# Editing an antibody Fv against a bleomycin resistance protein

The target was a bleomycin resistance protein from Bacteroidota: MISQIIPKLPFIDKQKTIDYYTNLGFEFVSDYGNYLIAVYNHSELHFFEFKDLMPTKSDFMLYLKISNNIDKFFDQIKAKNIEIHPNGTLETKPWHMKEFSLLDPNGTLLTFGEKV

The starting Fv, with heavy and light chains each numbered sequentially: VH: DVQLQESGPSLVKPSQTLSLTCSVTGDLDLVRVLSWIRKFPGNRLEYMGYVYGDGKTLYNPSLKSRISITRDTSKNQYYLDLNSVTTEDTATYYCANMQLQYWGQGTLVTVSA VL: DIVLTQSPATLSVTPGNSVSLSCRASQSVSNNLHWYQQKSHESPRLLIKYATTLESGIPSRFSGSGSGTDFTLSINSVETEDFGMYFCQQGFGELITFGGGTKLEIK

Predicted starting complex, target first:
């Protein structure tokens, strides 16, 4: 039986990726040099080394559901001077989600959403 | 800002189970993975293990079948159980976040007959 | 287990002088090496993370260098508040380990 689905995302520079996701509130529990594991409550992200990745051509993406107060989370992100994706500022969408997006250092699109 | 505080008995008899609680208050977002560390007489530090999420753990192999780290999410409390203790388990016990940036004050547990 | 060997075990210094503390790993830990200060009756205090990054609120007289197996904590112009124990810690692979510590004491 499948018990869990865990996203695997690329990283180009280990320290930049660690710093970015730590600033987002993830905690790195494993560092194998070319492979990292981070956690956020009961969720996990894995990172694999991809030194030749061109961030501007990356198609990696992840949707992150916010269970409580995306407005507060958005304000915290802005207070940390993390750049909001220019086409993805906080906005209610036609599909009844309030969303915003970030672009990580590796070109991975992170979209955060809360049901309205 | 987050506060961690260890509590439990300061004296445990050999062969018993050492049981400690870590209470977390303040900004809970700063402690998603909770670690236990101990400092022996003579200033040697030993990482004991961590717990996160729905109870996922990692334990120091030197403690393997004796240690249990658990959590109660409704109380923001974390628990350390160390079975079959000996005088060699006498130490100051700390809880901390994964990055070992935020630490509790520590609690001395003496294992003595 | 990755063994961290700190030297010297004890370092006596007159305030105002500069010192360097060594931490050697039994195998490469990349940059995953951190430095702590612990004074009597206090919890460890993070000084340097990931070999070289100064923790917020730590005085700039502290600095870290090295990678792989050889790491150094430097204290420029030691202050009286700096006396105490210093530990290195690695977080590479599966298990966190600590060095045996260096005691920094007044000469």
């Amino acid at each position: 039986m499948i018990s869990q689905i865990i996203p695997k995302l690329p990283f180009i520079d280990k320290q930049k990726t660690i710093d970015y996701y730590t600033n987002l509130g993830f905690e790195f529990v494993s560092d194998y040099g070319n492979y990292l594991i981070a956690v956020y409550n009961h969720s996990e992200l894995h990172f694999f080394e991809f030194k030749d990745l061109m961030p501007t051509k990356s198609d990696f993406m992840l949707y992150l559901k916010i269970s409580n107060n995306i407005d507060k989370f958005f304000d915290q992100i802005k207070a940390k001077n993390i750049e909001i994706h220019p086409n993805g500022t906080l906005e209610t969408k036609p599909w009844h989600m309030k969303e915003f997006s970030l672009l990580d250092p590796n070109g991975t699109l992170l979209t955060f959403g809360e049901k309205v | 800002d987050v506060q961690l505080q260890e509590s439990g008995p300061s004296l445990v008899k050999p062969s018993q189970t050492l049981s400690l609680t870590c209470s977390v208050t303040g900004d809970l977002d700063l402690v998603r993975v909770l670690s236990w560390i101990r400092k022996f007489p003579g200033n040697r530090l030993e990482y004991m293990g961590y717990v996160y999420g729905d109870g996922k753990t990692l334990y120091n192999p030197s403690l393997k079948s004796r240690i249990s780290i658990t959590r109660d999410t409704s109380k923001n409390q974390y628990y350390l159980d160390l079975n079959s203790v000996t005088t060699e388990d006498t130490a100051t016990y700390y809880c901390a976040n994964m990055q070992l940036q935020y630490w509790g004050q520590g609690t001395l547990v003496t294992v003595s007959a | 287990d990755i063994v961290l060997t700190q030297s010297p075990a004890t370092l006596s210094v007159t305030p105002g002088n500069s010192v360097s503390l060594s931490c050697r790993a039994s195998q490469s830990v990349s940059n995953n090496l951190h430095w702590y200060q612990q004074k009597s009756h206090e919890s460890p205090r993070l000084l340097i993370k990931y070999a070289t990054t100064l923790e917020s609120g730590i005085p700039s007289r502290f600095s870290g260098s090295g990678s792989g197996t050889d790491f150094t904590l430097s204290i420029n112009s030691v202050e009286t508040e700096d006396f105490g124990m210093y530990f290195c810690q690695q977080g590479f692979g599966e298990l966190i380990t600590f060095g045996g510590g260096t005691k920094l004491e007044i000469k």

Every structure here was modeled, and every verdict on binding was a prediction drawn from those models, not a measurement.

1. We begin with light N32T, in CDR-L1, where the asparagine hydrogen-bonded to target Asp31. Predicted binding was reduced, so the starting sequence remained the working design. Threonine kept that bond and also reached target Lys14, but light Ser30 lost its bond to Lys14 and light Phe92 came away from Asp31. Those losses may have outweighed the gain.

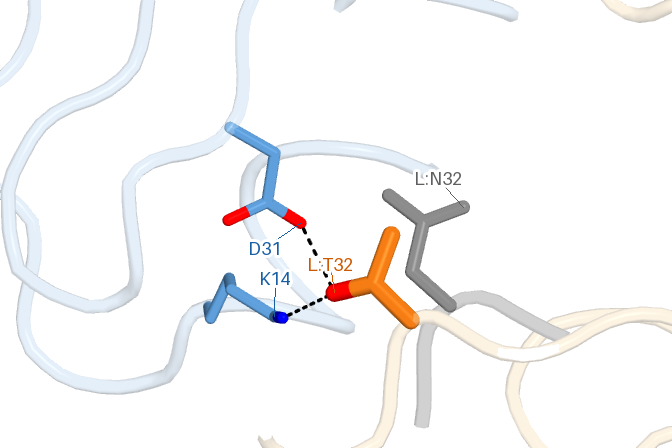
Light N32T beside target Lys14 and Asp31, with the old side chain gray, the new one orange and target residues blue. Dashes in these pictures mark polar contacts in a single prediction; the description keeps to bonds found in a majority of the models.

2. Heavy L30M changed a CDR-H1 leucine that only grazed target Glu27. Predicted binding was essentially unchanged, and the edit was not kept. Methionine made equally little contact, which probably explains the indifference.

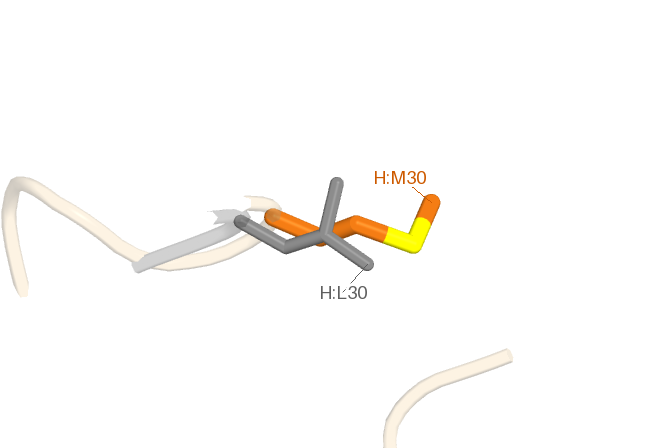
Heavy L30M, with no target residue near enough to draw.

3. Back in CDR-L1, light S30F replaced the serine that hydrogen-bonded to target Lys14. This variant underperformed badly in silico and was dropped. It could not be placed reliably on the target, so we can only suspect the lost hydroxyl or the ring's bulk.

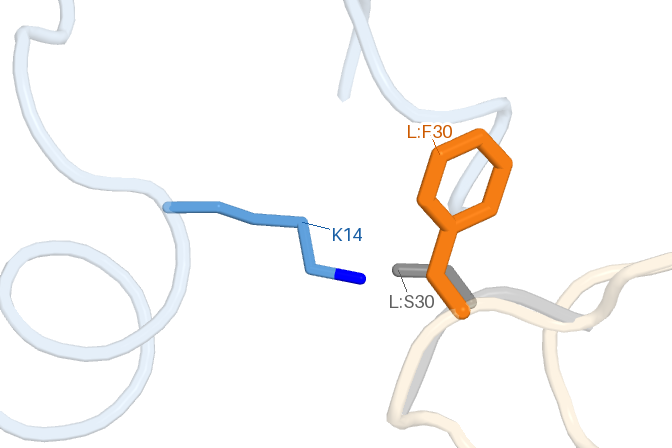
Light S30F laid onto the earlier design's pose, near target Lys14.

4. Now consider heavy R32Q, in CDR-H1. The arginine lay against target Glu27 and Tyr40 and hydrogen-bonded to Gly25, Tyr40, Asn41 and, through its own backbone, Glu27. Predicted binding improved, and this became the working design. Glutamine kept the packing and the Glu27 bond and engaged the backbone of Asn41, while heavy Asn97 and Met98 gained bonds to Glu27. Perhaps the shorter side chain let CDR-H3 settle against that target strand.

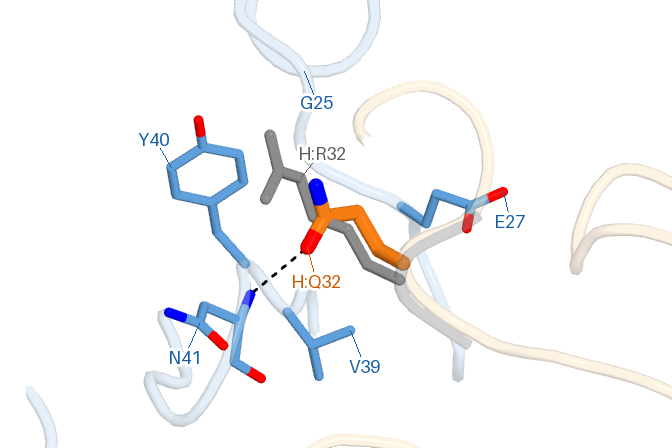
Heavy R32Q among target Gly25, Glu27, Val39, Tyr40 and Asn41.

5. Heavy L30I came together with light Y50F. The leucine brushed target Glu27, while the tyrosine, in CDR-L2, rested on Gln15 and Ile18 of a target helix. The pair was predicted to bind worse and was set aside. Both replacements kept their predecessors' contacts, though heavy Asn97 lost its bond to Glu27. This variant alone could not tell us which edit was responsible.

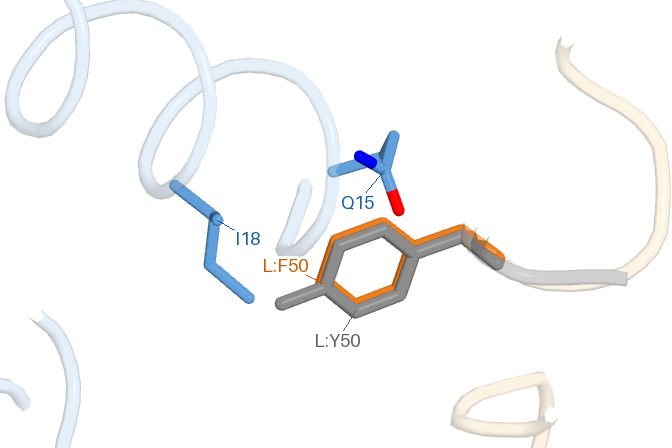
Light Y50F against target Gln15 and Ile18.

6. Heavy G53S added a side chain in CDR-H2, where glycine scarcely met target Asn41 and His42. Predicted binding was sharply reduced, and glycine stayed. Serine bonded to the backbone of both residues, but heavy Asn97 and Met98 lost their bonds to target Glu27. Making room for it may have shifted the heavy chain off a more valuable site.

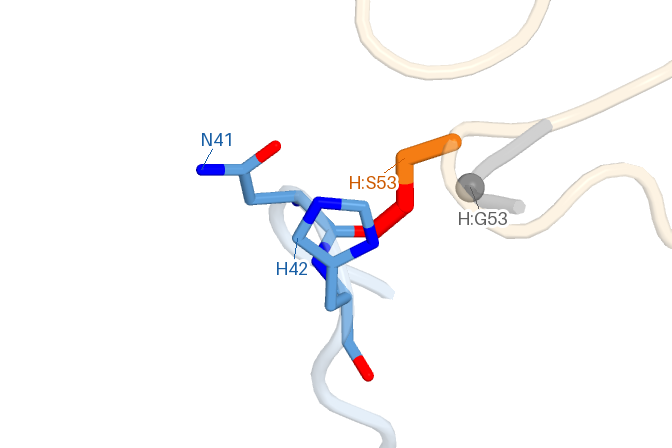
Heavy G53S next to target Asn41 and His42.

7. Heavy V33K altered a CDR-H1 valine that leaned on target Val29 and bonded through its backbone to Glu27. The variant was predicted to bind far worse and was discarded. No trustworthy placement emerged, but a long, charged side chain plausibly fitted poorly at this small hydrophobic contact.

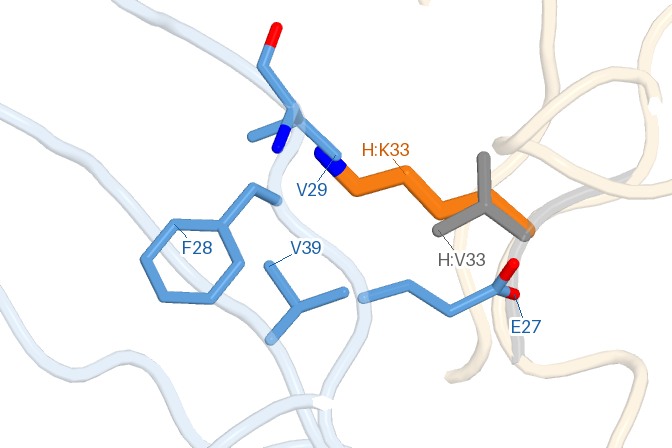
Heavy V33K laid onto the earlier design's pose, with target Glu27, Phe28, Val29 and Val39.

8. Light Y50F then appeared alone, removing the hydroxyl from the ring that sat on target Gln15 and Ile18. It underperformed in silico, so tyrosine remained. Phenylalanine touched the same residues, leaving the loss unexplained by the contacts. Still, this edit could have accounted for the result of variant 5.

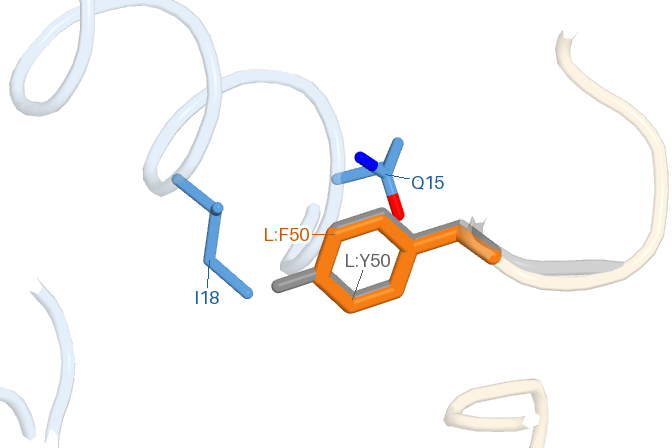
Light Y50F with target Gln15 and Ile18.

9. Heavy V33P was paired with light G91H. The valine contacted target Glu27 and Val29, and the glycine, in CDR-L3, just reached target Asp31. Predicted binding was greatly reduced, and neither edit survived. The modeled arrangement was too uncertain to read. Proline lacks a backbone amide hydrogen and histidine adds bulk, so either could have been at fault.

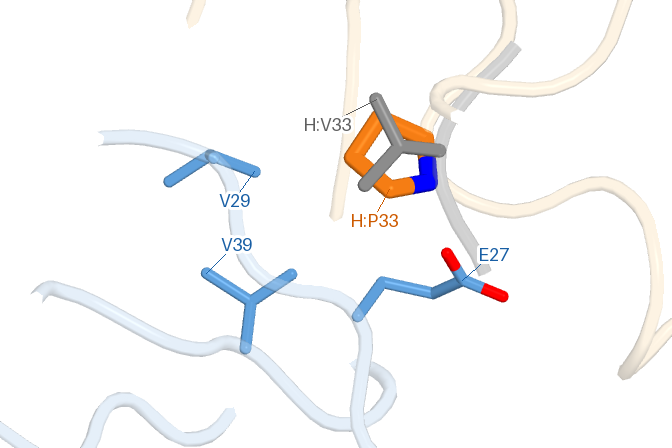
Heavy V33P near target Glu27, Val29 and Val39.

10. Turn now to CDR-H3 and heavy M98R. Methionine lay across target Glu27 and Val29, with a backbone bond to Glu27. This variant outperformed the working design in silico and replaced it. Arginine preserved those contacts and added a hydrogen bond to the backbone of Val29, while heavy Gln99 gained a backbone bond to Glu27. Its long stem likely stood in for methionine while its tip supplied a donor.

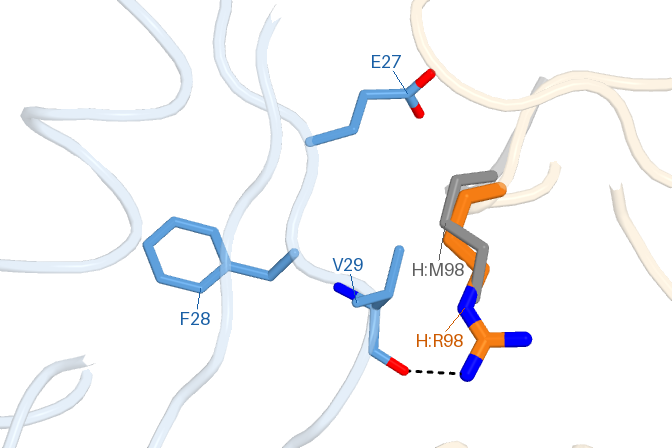
Heavy M98R along target Glu27, Phe28 and Val29.

11. Heavy L30M returned in this new background, with leucine still at the fringe of target Glu27. Predicted binding stayed about level, and leucine was retained. Methionine remained peripheral too, and the contacts that heavy Asp54 gained with target His42 brought no evident benefit.

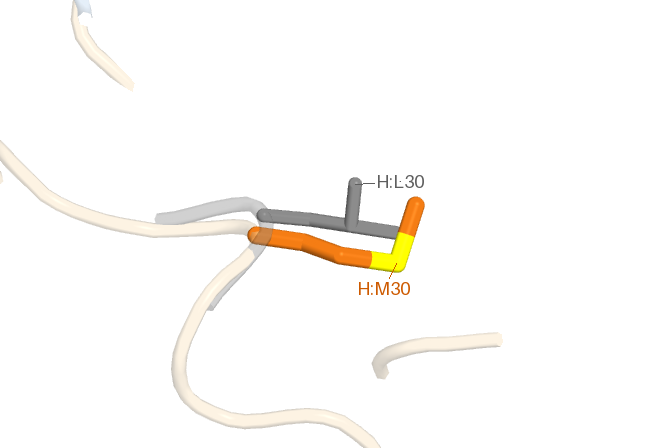
Heavy L30M, with no target residue within drawing distance.

12. Heavy N97R replaced the CDR-H3 asparagine that touched and hydrogen-bonded to target Glu27. The variant was predicted to bind worse and went no further. Arginine did form a salt bridge with Glu27, but heavy Arg98 and Gln99 lost their backbone bonds to it. The larger residue apparently disturbed a network worth more than the charge pair.

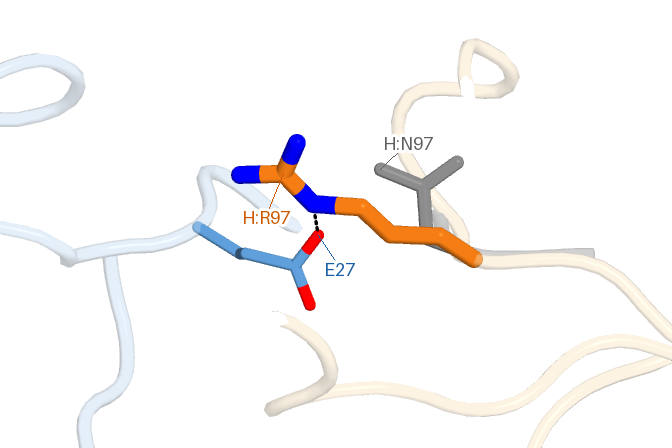
Heavy N97R beside target Glu27.

13. Heavy Y52R arrived with light G91N. The CDR-H2 tyrosine rested on target Val39 and hydrogen-bonded to Glu44, while the glycine hardly contacted target Asp31. Predicted binding was improved, and both edits entered the working design. Arginine gave up Val39 and formed a salt bridge with Glu44, whereas asparagine stayed marginal. Among other shifts, heavy Asp29 and Gln32 gained bonds to target Tyr40 and Gly25, respectively, and light Asn31 lost its bond to target Gln15. The salt bridge is a tempting explanation, but neither edit was tested alone.

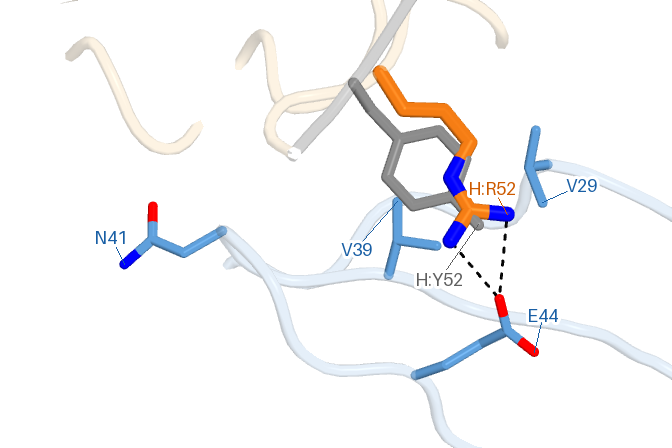
Heavy Y52R among target Val29, Val39, Asn41 and Glu44.

14. Heavy D29E lengthened a CDR-H1 aspartate that sat against target Tyr40 and hydrogen-bonded to it. With predicted binding about the same, the edit was left behind. Glutamate paired with target Lys80 instead, and heavy Tyr50 slipped off target Val29. Gains and losses seem to have canceled.

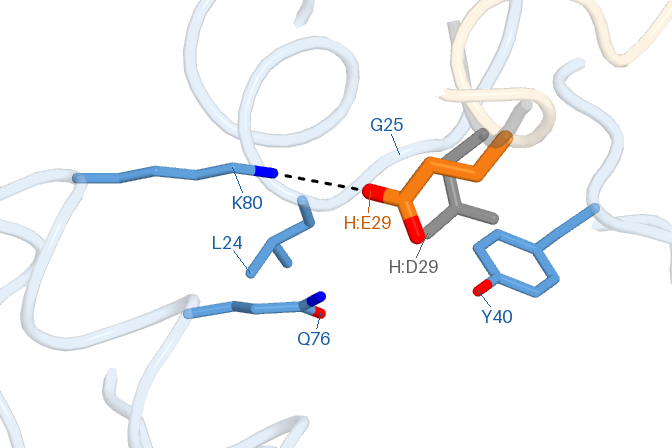
Heavy D29E with target Leu24, Gly25, Tyr40, Gln76 and Lys80.

15. Light Y50R changed a tyrosine that by now lay on target Lys14 and Ile18 and hydrogen-bonded to Asp31. Predicted binding was reduced, and the working design stood. Arginine touched target Gln15 and made a salt bridge with Asp19, but the ring's contacts vanished, as did some on the heavy chain. Taken with the phenylalanine result, this suggested that ring and hydroxyl served best together.

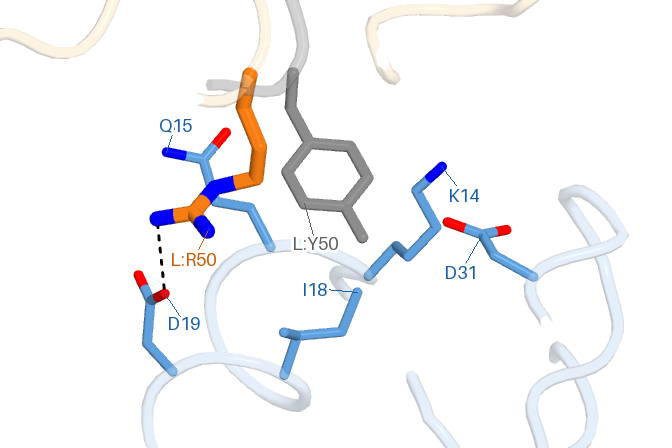
Light Y50R among target Lys14, Gln15, Ile18, Asp19 and Asp31.

16. Heavy N97D exchanged the amide that bonded to target Glu27 for a carboxylate of similar size. The variant underperformed in silico and was not adopted. Aspartate put a negative charge close to Glu27, so repulsion was the likely cause. Bonds from heavy Asp29 to target Tyr40 and from light Asn32 to the backbone of target Asp31 also disappeared.

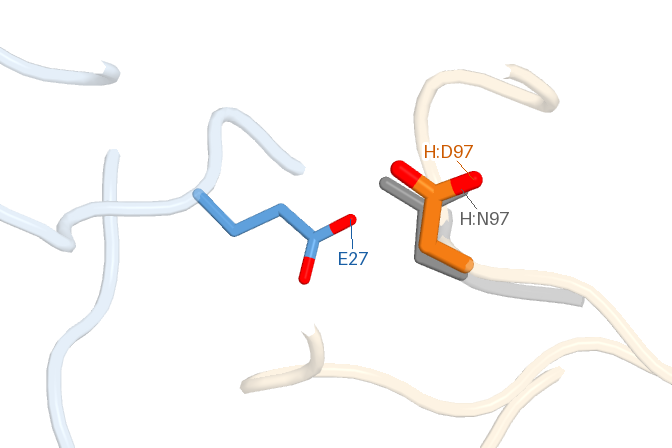
Heavy N97D beside target Glu27.

The best design overall was variant 13, carrying heavy R32Q, Y52R and M98R with light G91N. Its interface was modeled with confidence, and it was predicted to bind far better than the start.

Its sequence was: VH: DVQLQESGPSLVKPSQTLSLTCSVTGDLDLVQVLSWIRKFPGNRLEYMGYVRGDGKTLYNPSLKSRISITRDTSKNQYYLDLNSVTTEDTATYYCANRQLQYWGQGTLVTVSA VL: DIVLTQSPATLSVTPGNSVSLSCRASQSVSNNLHWYQQKSHESPRLLIKYATTLESGIPSRFSGSGSGTDFTLSINSVETEDFGMYFCQQNFGELITFGGGTKLEIK

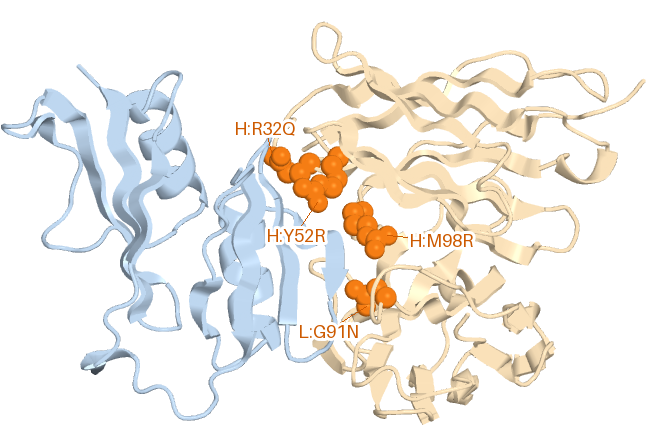
The whole final complex, with the target pale blue, the binder pale orange and side chains that differ from the start as orange spheres.

So what did this target want? Above all, the predictions favored a hydrogen-bond network around target Glu27, built from the backbones of heavy Gln32, Val33, Arg98 and Gln99 and the side chain of heavy Asn97. On the heavy chain, that meant neutral amides at 32 and 97, a compact hydrophobic residue at 33, a long side chain with a donor tip at 98, and glycine at 53. Heavy Arg52 opposite target Glu44 was favored too, though only in company with light Asn91. Heavy 29 and 30 tolerated conservative single edits without gaining from them.

On the light chain, the predictions favored tyrosine at 50, serine at 30 and asparagine at 32, near target Lys14 and Asp31, while light Phe92, Gly93 and Glu94 held the target stretch from Ser30 to Tyr32. They disfavored either charge at heavy 97, lysine at heavy 33 and a bulky ring at light 30. They also warned against judging an edit by its own contacts, since a new hydrogen bond or salt bridge often came at the expense of bonds elsewhere.